# Mutational analysis of an antibody Fv designed against antihemorrhagic factor jMSF

Target, the cystatin fetuin-A-type domain of jMSF from Gloydius blomhoffii: VRGDLECDDREAKEWADQAVRYINEHKLHEYKQALNVIKNIVVVPWNGDLVAVFLKLNLLETECHVLDPTPVEKCTIRPQQNHAVEMDCDAKIMFDVETFKQDVFVKCH

Starting Fv: VH: QVQLQESGPGLVKPSQTLSLTCSFSGFSLDDDGEGVGWIRQPSGKGLEWLAHIAYNDDKVYNPSLKSRLTISKDTSKNQVSLKITSVTAADTAVYFCARGHTGVELFRSWGQGTLVTVSS VL: DIQMTQSTSSLSASVGDRVTITCRASQSIKDNLNWYQQKPGKAVKLLIYWASVLLSGVPSRFSGSGSGTDYTLTISSLQQEDFATYFCQQTRSEHWTFGQGTKLEIK

Modelled complex:
């Protein structure tokens, strides 16, 4: 049983970063997305070897096109007058503790 | 088939630098969440974690040894290196490398270890 | 930093016994605790992660429990192949500290 996991924990950031990398590498949007806030995370042992990670993320659009090799961490957040361009995404990561392989599913709105 | 193997000098004189290499197969440090850590065990004693390096080049060191430790990786060669400067007899131990993950945070697969003796 | 204490360094028991090995953290580690088994001549083996999740292929007689600062590994019916040294490890902090180990000897 997974104990208390907070959105600001080091482990939560690692999982969120992996979901964001998936979003950018699979070119789900025209511009690279940067992590703004982890709104929710739940980590569930599925069986002894499988772990399911459920994330609710708020992302900010950057000025880097997804084909730009610049790491997203170095990309400027796209300004739009008095606010940034935001997006919310739900992500699921199925991680295998034996092999370290994972499957990622993302739905953004 | 994940495998890790440590190599080192066997014998090192006091005040010298100990250099260790972990060669591994069955995974890549290009892949998200992957990492390699170093752990040592003096004869008849417990395990002491030394350092960890991750796929994204994040490095963490045991704070009591940090000034003496340097970890690095060569992803194309599937190798991770550890250097320990200014060694003393207290650094005599079996040295292990192990595959870890930055999300679940564990050491899933370990090498068999290599003995390093510090002796004049 | 977080110190891990295994108060018993050596423990003797007979085949069939229920054995409990304890591990205490110097502060709450929120179930970020792993258990490892070390046998001479063999690679160290991960048994349990997140305090209580048993890996596939680890016999069901092994279980982990605890919370906060106090954690236990239990072997419900000790077998001859279970003699080994057992280590806990915390990963709550970025400095992944091990306990000093408990050597389990079978009478």
């Amino acid at each position: 049983v997974r104990g208390d996991l907070e959105c600001d924990d080091r482990e939560a950031k690692e999982w969120a970063d992996q979901a964001v990398r998936y979003i950018n590498e699979h070119k789900l949007h025209e511009y690279k997305q940067a992590l703004n806030v982890i709104k929710n995370i739940v980590v569930v042992p599925w069986n002894g070897d499988l772990v399911a990670v459920f994330l609710k993320l708020n992302l900010l659009e950057t000025e880097c096109h997804v084909l730009d090799p610049t790491p997203v961490e170095k990309c400027t957040i796209r300004p739009q007058q008095n606010h940034a361009v935001e997006m919310d995404c739900d992500a699921k990561i199925m991680f295998d503790v034996e092999t370290f392989k994972q499957d990622v599913f993302v739905k953004c709105h | 088939q994940v495998q890790l193997q440590e190599s080192g000098p066997g014998l090192v004189k006091p005040s010298q630098t100990l250099s260790l290499t972990c060669s591994f197969s069955g995974f890549s440090l290009d892949d998200d969440g992957e990492g390699v850590g170093w752990i040592r065990q003096p004869s008849g004693k417990g395990l002491e974690w030394l350092a960890h390096i991750a796929y994204n080049d994040d490095k963490v060191y045991n704070p009591s040894l940090k000034s003496r430790l340097t970890i690095s990786k060569d992803t194309s060669k599937n190798q991770v290196s550890l250097k320990i400067t200014s060694v003393t007899a207290a650094d005599t131990a079996v040295y292990f490398c192990a595959r870890g993950h930055t999300g679940v945070e564990l050491f899933r697969s370990w090498g068999q270890g290599t003995l390093v003796t510090v002796s004049s | 930093d977080i110190q891990m204490t295994q108060s018993t360094s050596s423990l003797s028991a007979s085949v069939g016994d229920r054995v409990t090995i304890t591990c205490r953290a110097s502060q709450s580690i929120k179930d970020n605790l792993n258990w490892y088994q070390q046998k001479p001549g063999k690679a160290v083996k991960l048994l349990i992660y997140w305090a209580s999740v048993l890996l596939s292929g680890v016999p069901s007689r092994f279980s982990g429990s605890g919370s906060g600062t106090d954690y236990t590994l239990t072997i419900s019916s000790l077998q001859q192949e279970d003699f080994a040294t057992y280590f806990c490890q915390q990963t709550r902090s970025e400095h992944w500290t091990f306990g000093q180990g408990t050597k389990l000897e079978i009478k």

In the starting model, heavy-chain CDR-H3 covered a hydrophobic patch formed by target W15, F95, V97 and F100, beside the helical residues R10, E11, E14, Q18 and R21. Light-chain CDR-L2 lay over target V43, P45 and V51, while CDR-L1 and CDR-L3 faced the target's charged N-terminal segment.

All structures and binding outcomes here came from computation, not experiment. Residues are numbered sequentially along each chain, and each design was compared with the best so far, called the working design.

## 1. Heavy-chain V104G + light-chain L55V + S56K

Heavy-chain V104 rested against target W15 and F95. In light-chain CDR-L2, L55 touched target V97 and S56 hydrogen-bonded to D49. When these mutations were introduced, predicted binding weakened sharply. No reliable complex emerged. Loss of hydrophobic contact was a plausible cause, but no single mutation could be blamed.

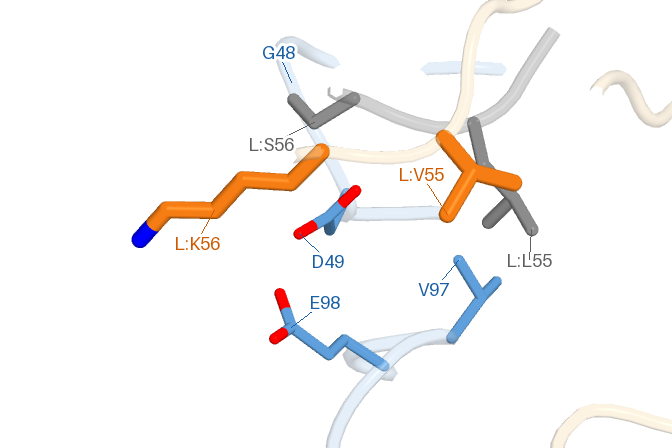
Light-chain S56K and L55V near target G48, D49, V97 and E98, with old side chains gray, new ones orange and target residues blue. Dashes in these pictures mark polar contacts in a single prediction; the text follows the consensus of the predictions, so the two can differ.

## 2. Heavy-chain E34M + R99N + light-chain N32Y

Heavy-chain E34 and R99 contacted target F100, and R99 also hydrogen-bonded to the T99 backbone. Light-chain N32 hydrogen-bonded to target R2. Predicted affinity following the mutations turned out about the same, and they were not kept. The new tyrosine hydrogen-bonded to target R2 and E11, and methionine retained F100, but asparagine lost the T99 bond and scarcely reached F100. Gains and losses may have cancelled.

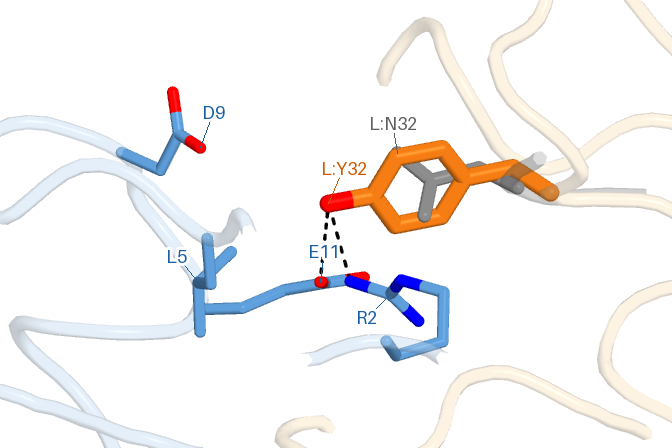
Light-chain N32Y with target R2, L5, D9 and E11.

## 3. Heavy-chain H101F + R108M + light-chain V53W

Heavy-chain H101 sat against target W15, F95 and F100, while heavy-chain R108 contacted V97 and F100 and paired with E98. Light-chain V53 touched target P45. The combination was predicted to be strongly unfavorable. The Fv could not be placed with confidence, so crowding by the larger rings and loss of the salt bridge remained conjectures.

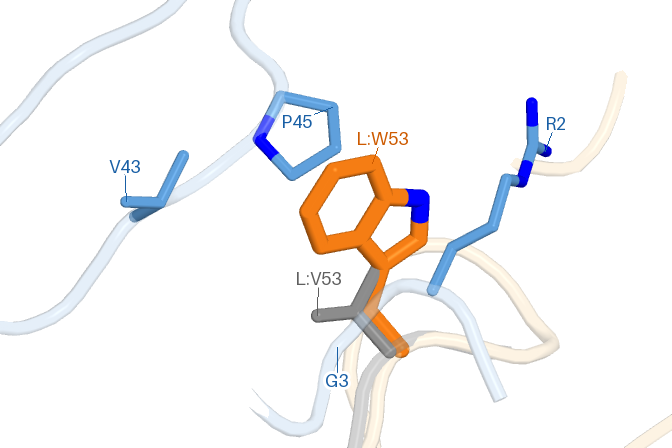
Light-chain V53W near target R2, G3, V43 and P45, with the old binder overlaid on the new pose.

## 4. Heavy-chain R99Y

Heavy-chain R99, at the start of CDR-H3, bonded to the target T99 backbone and leaned on F100. The computed affinity conferred by R99Y trailed that of the working design. Tyrosine kept the F100 contact but lost the hydrogen bond, and other heavy-chain contacts with target W15, V97 and F100 disappeared. The rigid ring probably disturbed the surrounding packing.

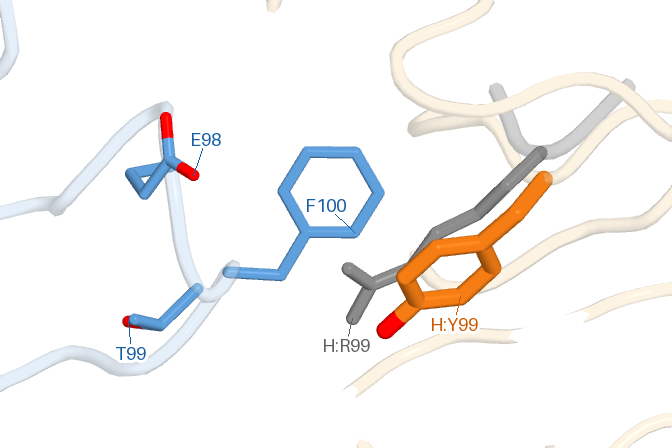
Heavy-chain R99Y with target E98, T99 and F100.

## 5. Light-chain V53Y

Light-chain V53 in CDR-L2 lay against target P45. In the modelled complex, V53Y was roughly affinity-neutral and was not adopted. Tyrosine met the same proline without gaining another partner, suggesting that there was room for a ring but little use for one.

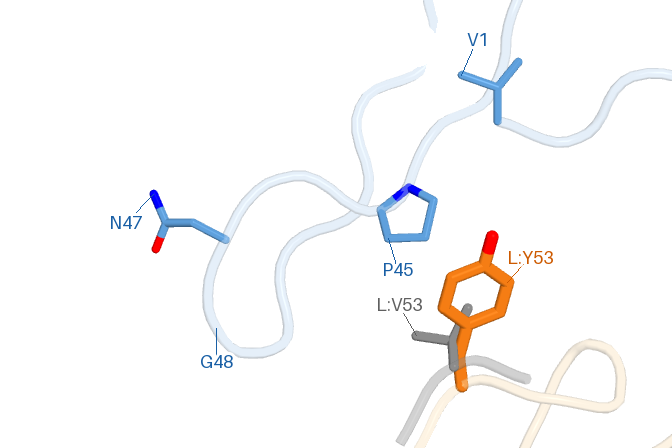
Light-chain V53Y with target V1, P45, N47 and G48.

## 6. Heavy-chain L106F + light-chain W50D + L54T

Heavy-chain L106 contacted target F100. Light-chain W50 covered target R2, V43, P45 and V51, whereas light-chain L54 only grazed G48. Predicted binding was preserved in this mutant, and the working design stood. Phenylalanine reached target V97 as well as F100, and threonine remained peripheral. Aspartate gave up the strand contacts for a salt bridge to target R2 and a backbone hydrogen bond with V1, which may have offset the lost hydrophobic surface.

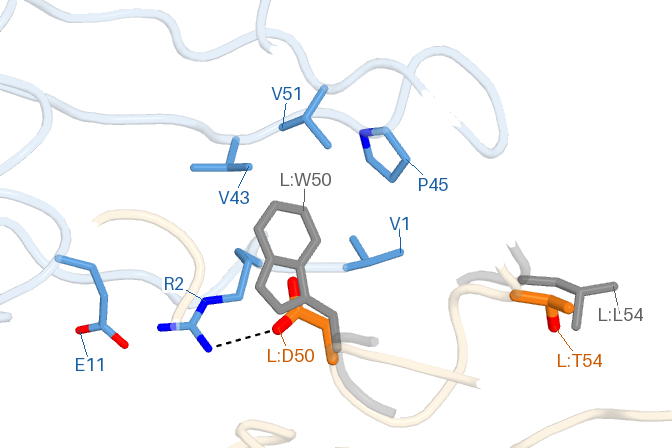
Light-chain W50D and L54T with target V1, R2, V43, P45 and V51.

## 7. Light-chain R92D

Light-chain R92 in CDR-L3 formed a salt bridge with target D9, and its backbone bonded to R10. With aspartate introduced, predicted binding weakened greatly, and no dependable pose was found. Design 2 had lost the same salt bridge without a net penalty, so repulsion from the target's acidic residues around D9 probably contributed.

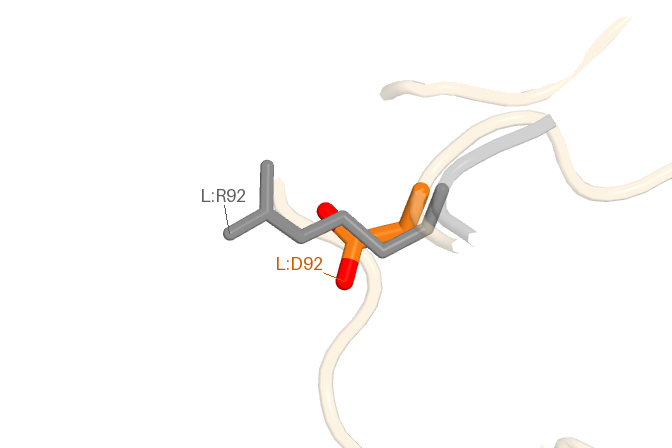
Light-chain R92D, with the old binder overlaid on the new pose and no target residue near enough to draw.

## 8. Heavy-chain Y55E + R99Y + light-chain V53Y

Heavy-chain Y55 in CDR-H2 hydrogen-bonded to target E14, heavy-chain R99 engaged T99 and F100, and light-chain V53 touched P45. Predicted affinity turned out far lower, with no trustworthy pose. Alone, R99Y had been unfavorable and V53Y neutral. The further drop might reflect a glutamate facing target E14, although Y55E was not tested separately.

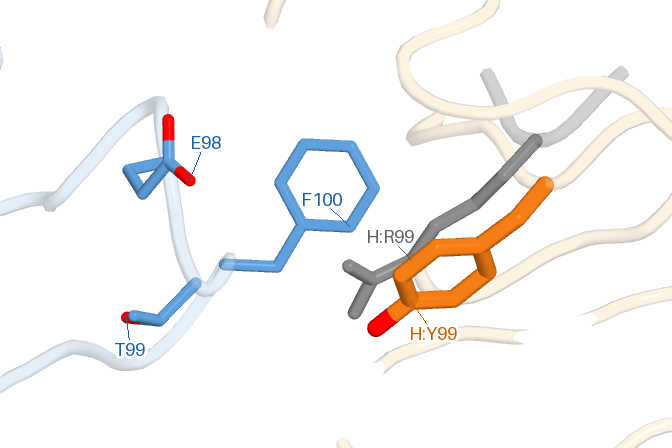
Heavy-chain R99Y beside target E98, T99 and F100.

## 9. Heavy-chain G103R

Heavy-chain G103 in CDR-H3 only brushed target E11, E14 and W15. G103R was predicted to be favorable and became the working design. Arginine lay along target E14, W15 and Q18 and hydrogen-bonded to Q102. Its long side chain apparently filled unused space beside the helix, outweighing the nearby positive charge of target R21 and the loss of some neighboring contacts.

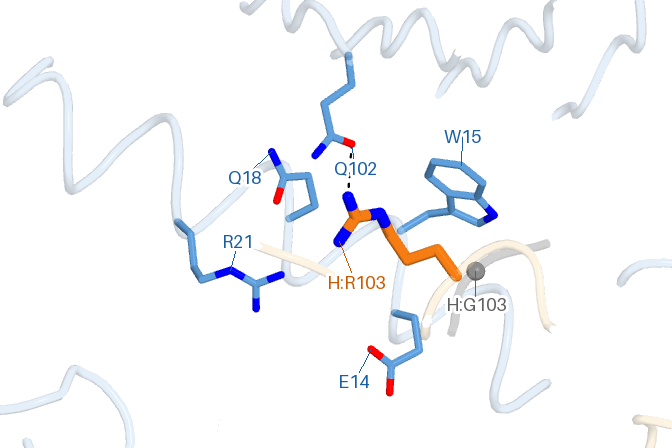
Heavy-chain G103R with target E14, W15, Q18, R21 and Q102.

## 10. Heavy-chain D32P + F107Y + light-chain K30R

Heavy-chain D32 in CDR-H1 paired with target R21, heavy-chain F107 had no persistent target contact, and light-chain K30 in CDR-L1 touched target D4. The predicted affinity exceeded that of the working design, and all three mutations were carried forward. The new arginine formed salt bridges with target D4, E6 and D9 and bonded to the D4 backbone. Proline rested against target R21, while tyrosine found no partner. A broad guanidinium group plausibly suited the acidic loop, but its contribution was not isolated.

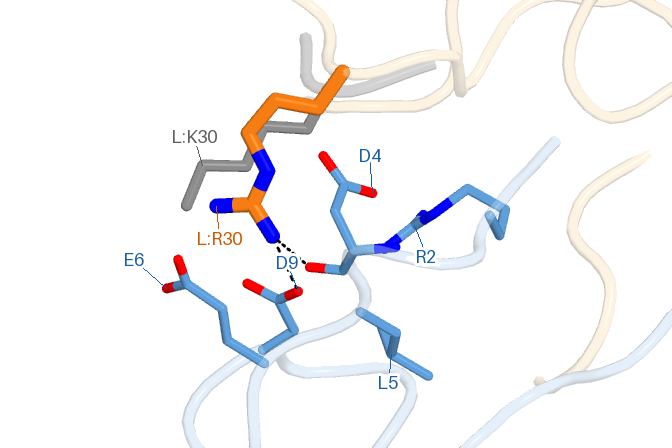
Light-chain K30R with target R2, D4, E6 and D9.

## 11. Heavy-chain D30S + E105P + light-chain D31N

Heavy-chain D30 lacked a stable contact, while heavy-chain E105 paired with target R10 but lay against the like-charged E11. Light-chain D31 bonded to the target V1 backbone. The variant was about affinity-neutral in the model and was set aside. Serine stayed unengaged, asparagine hydrogen-bonded to target D4, and proline touched E11. Removing the glutamate eliminated both an attraction and a repulsion, which may have balanced.

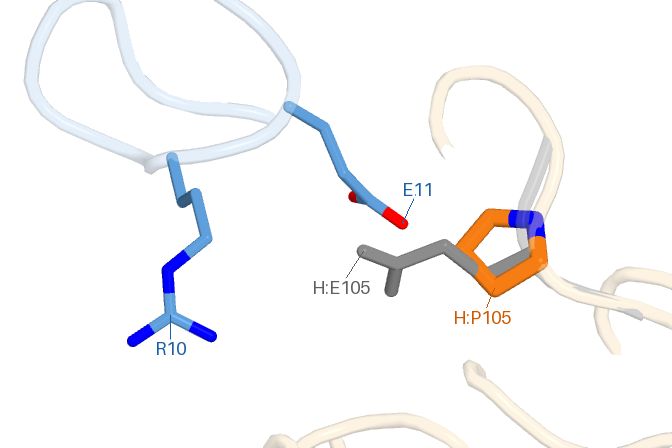
Heavy-chain E105P with target R10 and E11.

## 12. Heavy-chain D30S + D31E + light-chain D31N

Neither heavy-chain aspartate consistently touched the target, whereas light-chain D31 engaged target V1. Predicted binding was slightly diminished in this mutant. The longer glutamate reached target R21 in a salt bridge, but asparagine hardly met V1, and CDR-H3 lost some of its hold on target E14 and W15. Those losses may have narrowly outweighed the new ion pair.

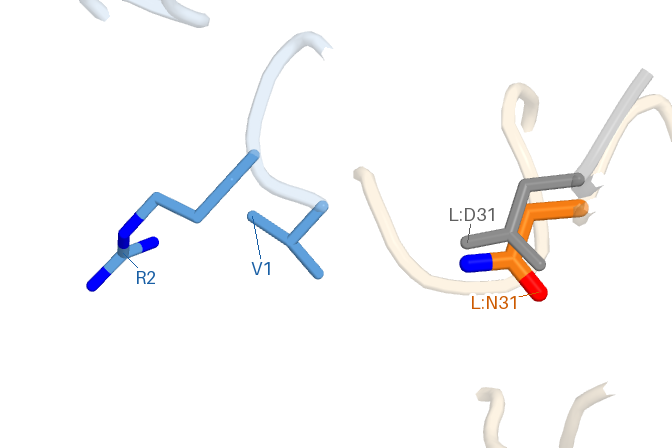
Light-chain D31N with target V1 and R2.

## 13. Heavy-chain E34N + H101S + R103G

Heavy-chain E34 touched target F100, heavy-chain H101 contacted F95 and F100, and heavy-chain R103 spanned the helix and Q102. When the smaller residues were introduced, predicted binding weakened. Asparagine and serine still met target F100, but serine lost F95, and glycine lost Q102 and merely skimmed the helix. Reduced coverage was the likely cause, consistent with design 9.

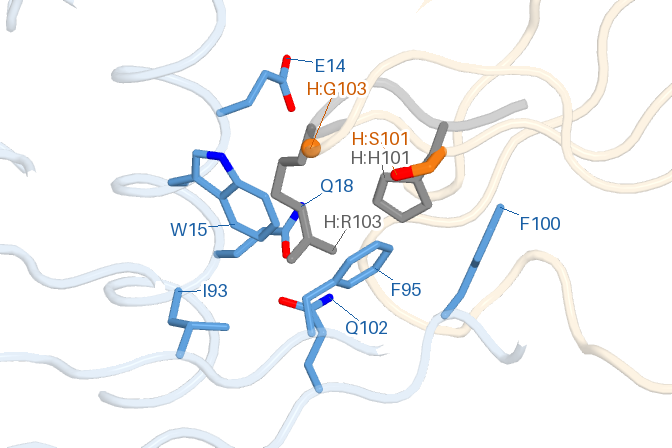
Heavy-chain R103G and H101S with target E14, W15, Q18, F95, F100 and Q102.

## 14. Heavy-chain E34Q + R103G + light-chain R30K

Heavy-chain E34 contacted target F100, heavy-chain R103 covered E14, W15 and Q18, and light-chain R30 paired with D4, E6 and D9. Computed affinity following these mutations turned out lower. Glutamine retained target F100, but glycine kept only a backbone bond to W15, and lysine touched D4 without a salt bridge. Either arginine's removal could have contributed.

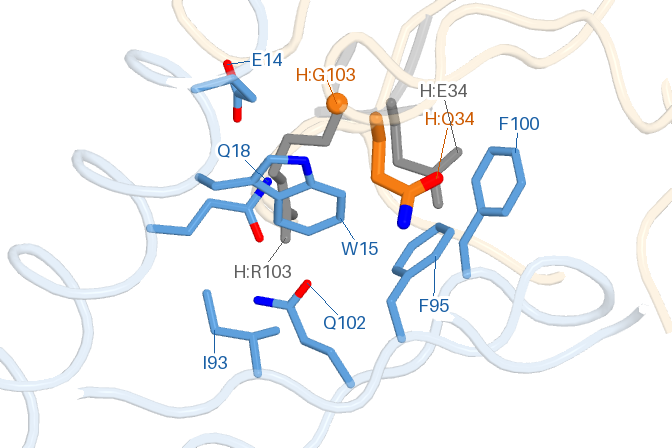
Heavy-chain R103G and E34Q with target E14, W15, Q18, F95, F100 and Q102.

## 15. Light-chain S56N

Light-chain S56 hydrogen-bonded to target D49 through both backbone and side chain. S56N had essentially no predicted effect and was not retained. Asparagine preserved those bonds and added one to the target G48 backbone, while some CDR-H3 contacts with the helix lapsed. Extra polar contact at this loop seemed to offer little net benefit.

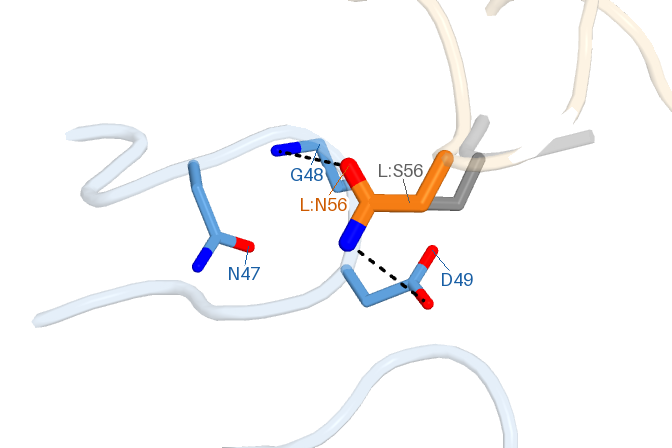
Light-chain S56N with target N47, G48 and D49.

## 16. Heavy-chain P32N + R103G + light-chain R30K

Heavy-chain P32 leaned on target R21, heavy-chain R103 lay along the helix, and light-chain R30 engaged the acidic loop. The predicted affinity trailed that of the working design by a wide margin. Asparagine hydrogen-bonded to target R21, but glycine made only glancing contact, and lysine bridged to D9 alone. Losing the arginines probably mattered, although the contacts did not explain why the drop exceeded that in design 14.

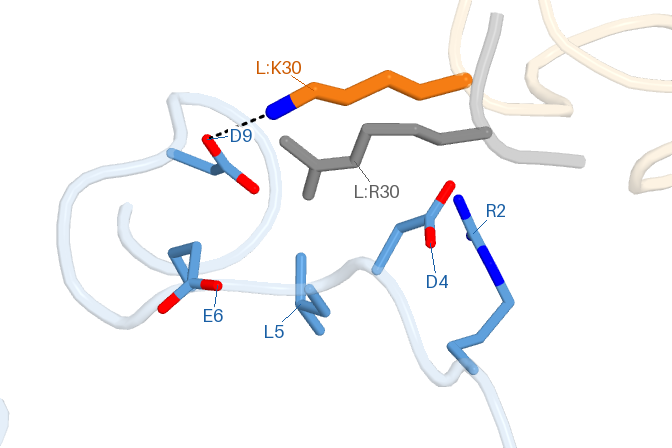
Light-chain R30K with target R2, D4, E6 and D9.

## 17. Heavy-chain P32T + E34F + R108K

Heavy-chain P32 and E34 touched target R21 and F100, respectively, while heavy-chain R108 lay across target V97, E98 and F100. The variant was affinity-reducing in the model. Threonine and phenylalanine kept the same partners, and lysine retained the salt bridge to target E98 but lost V97. Heavy-chain R99 also shifted its hydrogen bond from the target T99 backbone to that of E98. A poorer fit along this loop was a possible explanation.

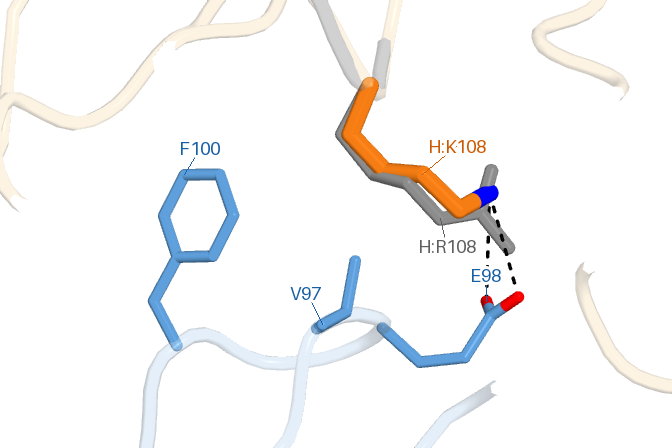
Heavy-chain R108K with target V97, E98 and F100.

## 18. Heavy-chain D31E + G35L + E105P

Heavy-chain D31 and G35 in CDR-H1 had no lasting target contact, while heavy-chain E105 paired with target R10 close to E11. Predicted binding was enhanced in this mutant, which became the working design. Neither new CDR-H1 residue engaged the target, and proline only grazed R10 and E11, so the contacts did not explain the gain. Relief of repulsion or altered loop shape was possible, but E105P and D31E had each appeared earlier in designs that did not improve, and G35L was never tested alone.

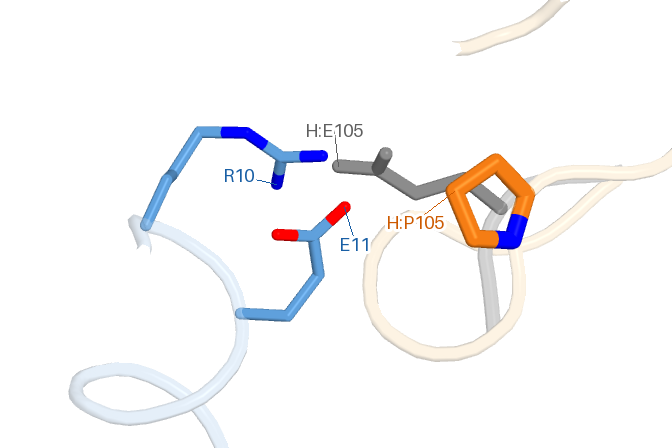
Heavy-chain E105P beside target R10 and E11.

## The final design and what the target favors

Design 18 was the best overall, with a confidently modelled interface and far better predicted binding than the starting Fv. It carried heavy-chain D31E + D32P + G35L + G103R + E105P + F107Y and light-chain K30R.

Final Fv: VH: QVQLQESGPGLVKPSQTLSLTCSFSGFSLDEPGELVGWIRQPSGKGLEWLAHIAYNDDKVYNPSLKSRLTISKDTSKNQVSLKITSVTAADTAVYFCARGHTRVPLYRSWGQGTLVTVSS VL: DIQMTQSTSSLSASVGDRVTITCRASQSIRDNLNWYQQKPGKAVKLLIYWASVLLSGVPSRFSGSGSGTDYTLTISSLQQEDFATYFCQQTRSEHWTFGQGTKLEIK

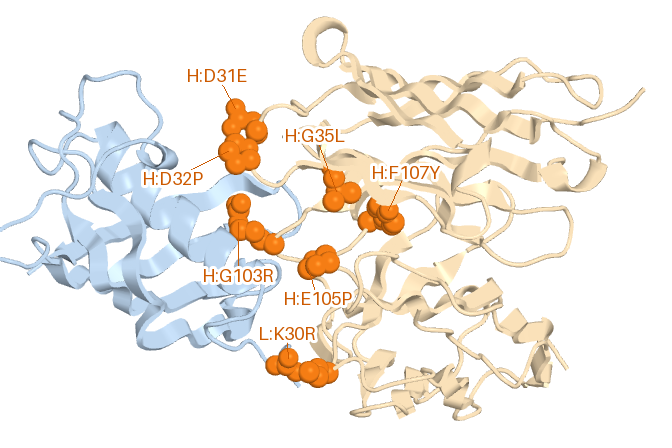
The final complex, with the target pale blue, the binder pale orange and side chains that differ from the start as orange spheres.

The predictions favored a CDR-H3 that covered the target's hydrophobic patch through H101, V104 and L106, with heavy-chain R99 and R108 laying long side chains along target residues 97–100. Heavy-chain R103, reaching across the helix to target Q102, gave the only gain traced to a single mutation. In the light chain, the favored arrangement placed R30 at the acidic N-terminal loop, aromatic or aliphatic residues at 49, 50, 53 and 55 over target V43, P45, V51 and V97, and a small polar residue at 56 beside target D49. Aspartate at light-chain 50 was tolerated in one combination, and prolines at heavy-chain 32 and 105 were supported only as parts of combinations.

The predictions argued most directly against aspartate at light-chain 92, tyrosine at heavy-chain 99 and glycine at heavy-chain 103. More tentatively, because other mutations accompanied them, they disfavored an acid at heavy-chain 55, lysine in place of light-chain R30, and the tested replacements of heavy-chain H101, V104 and R108.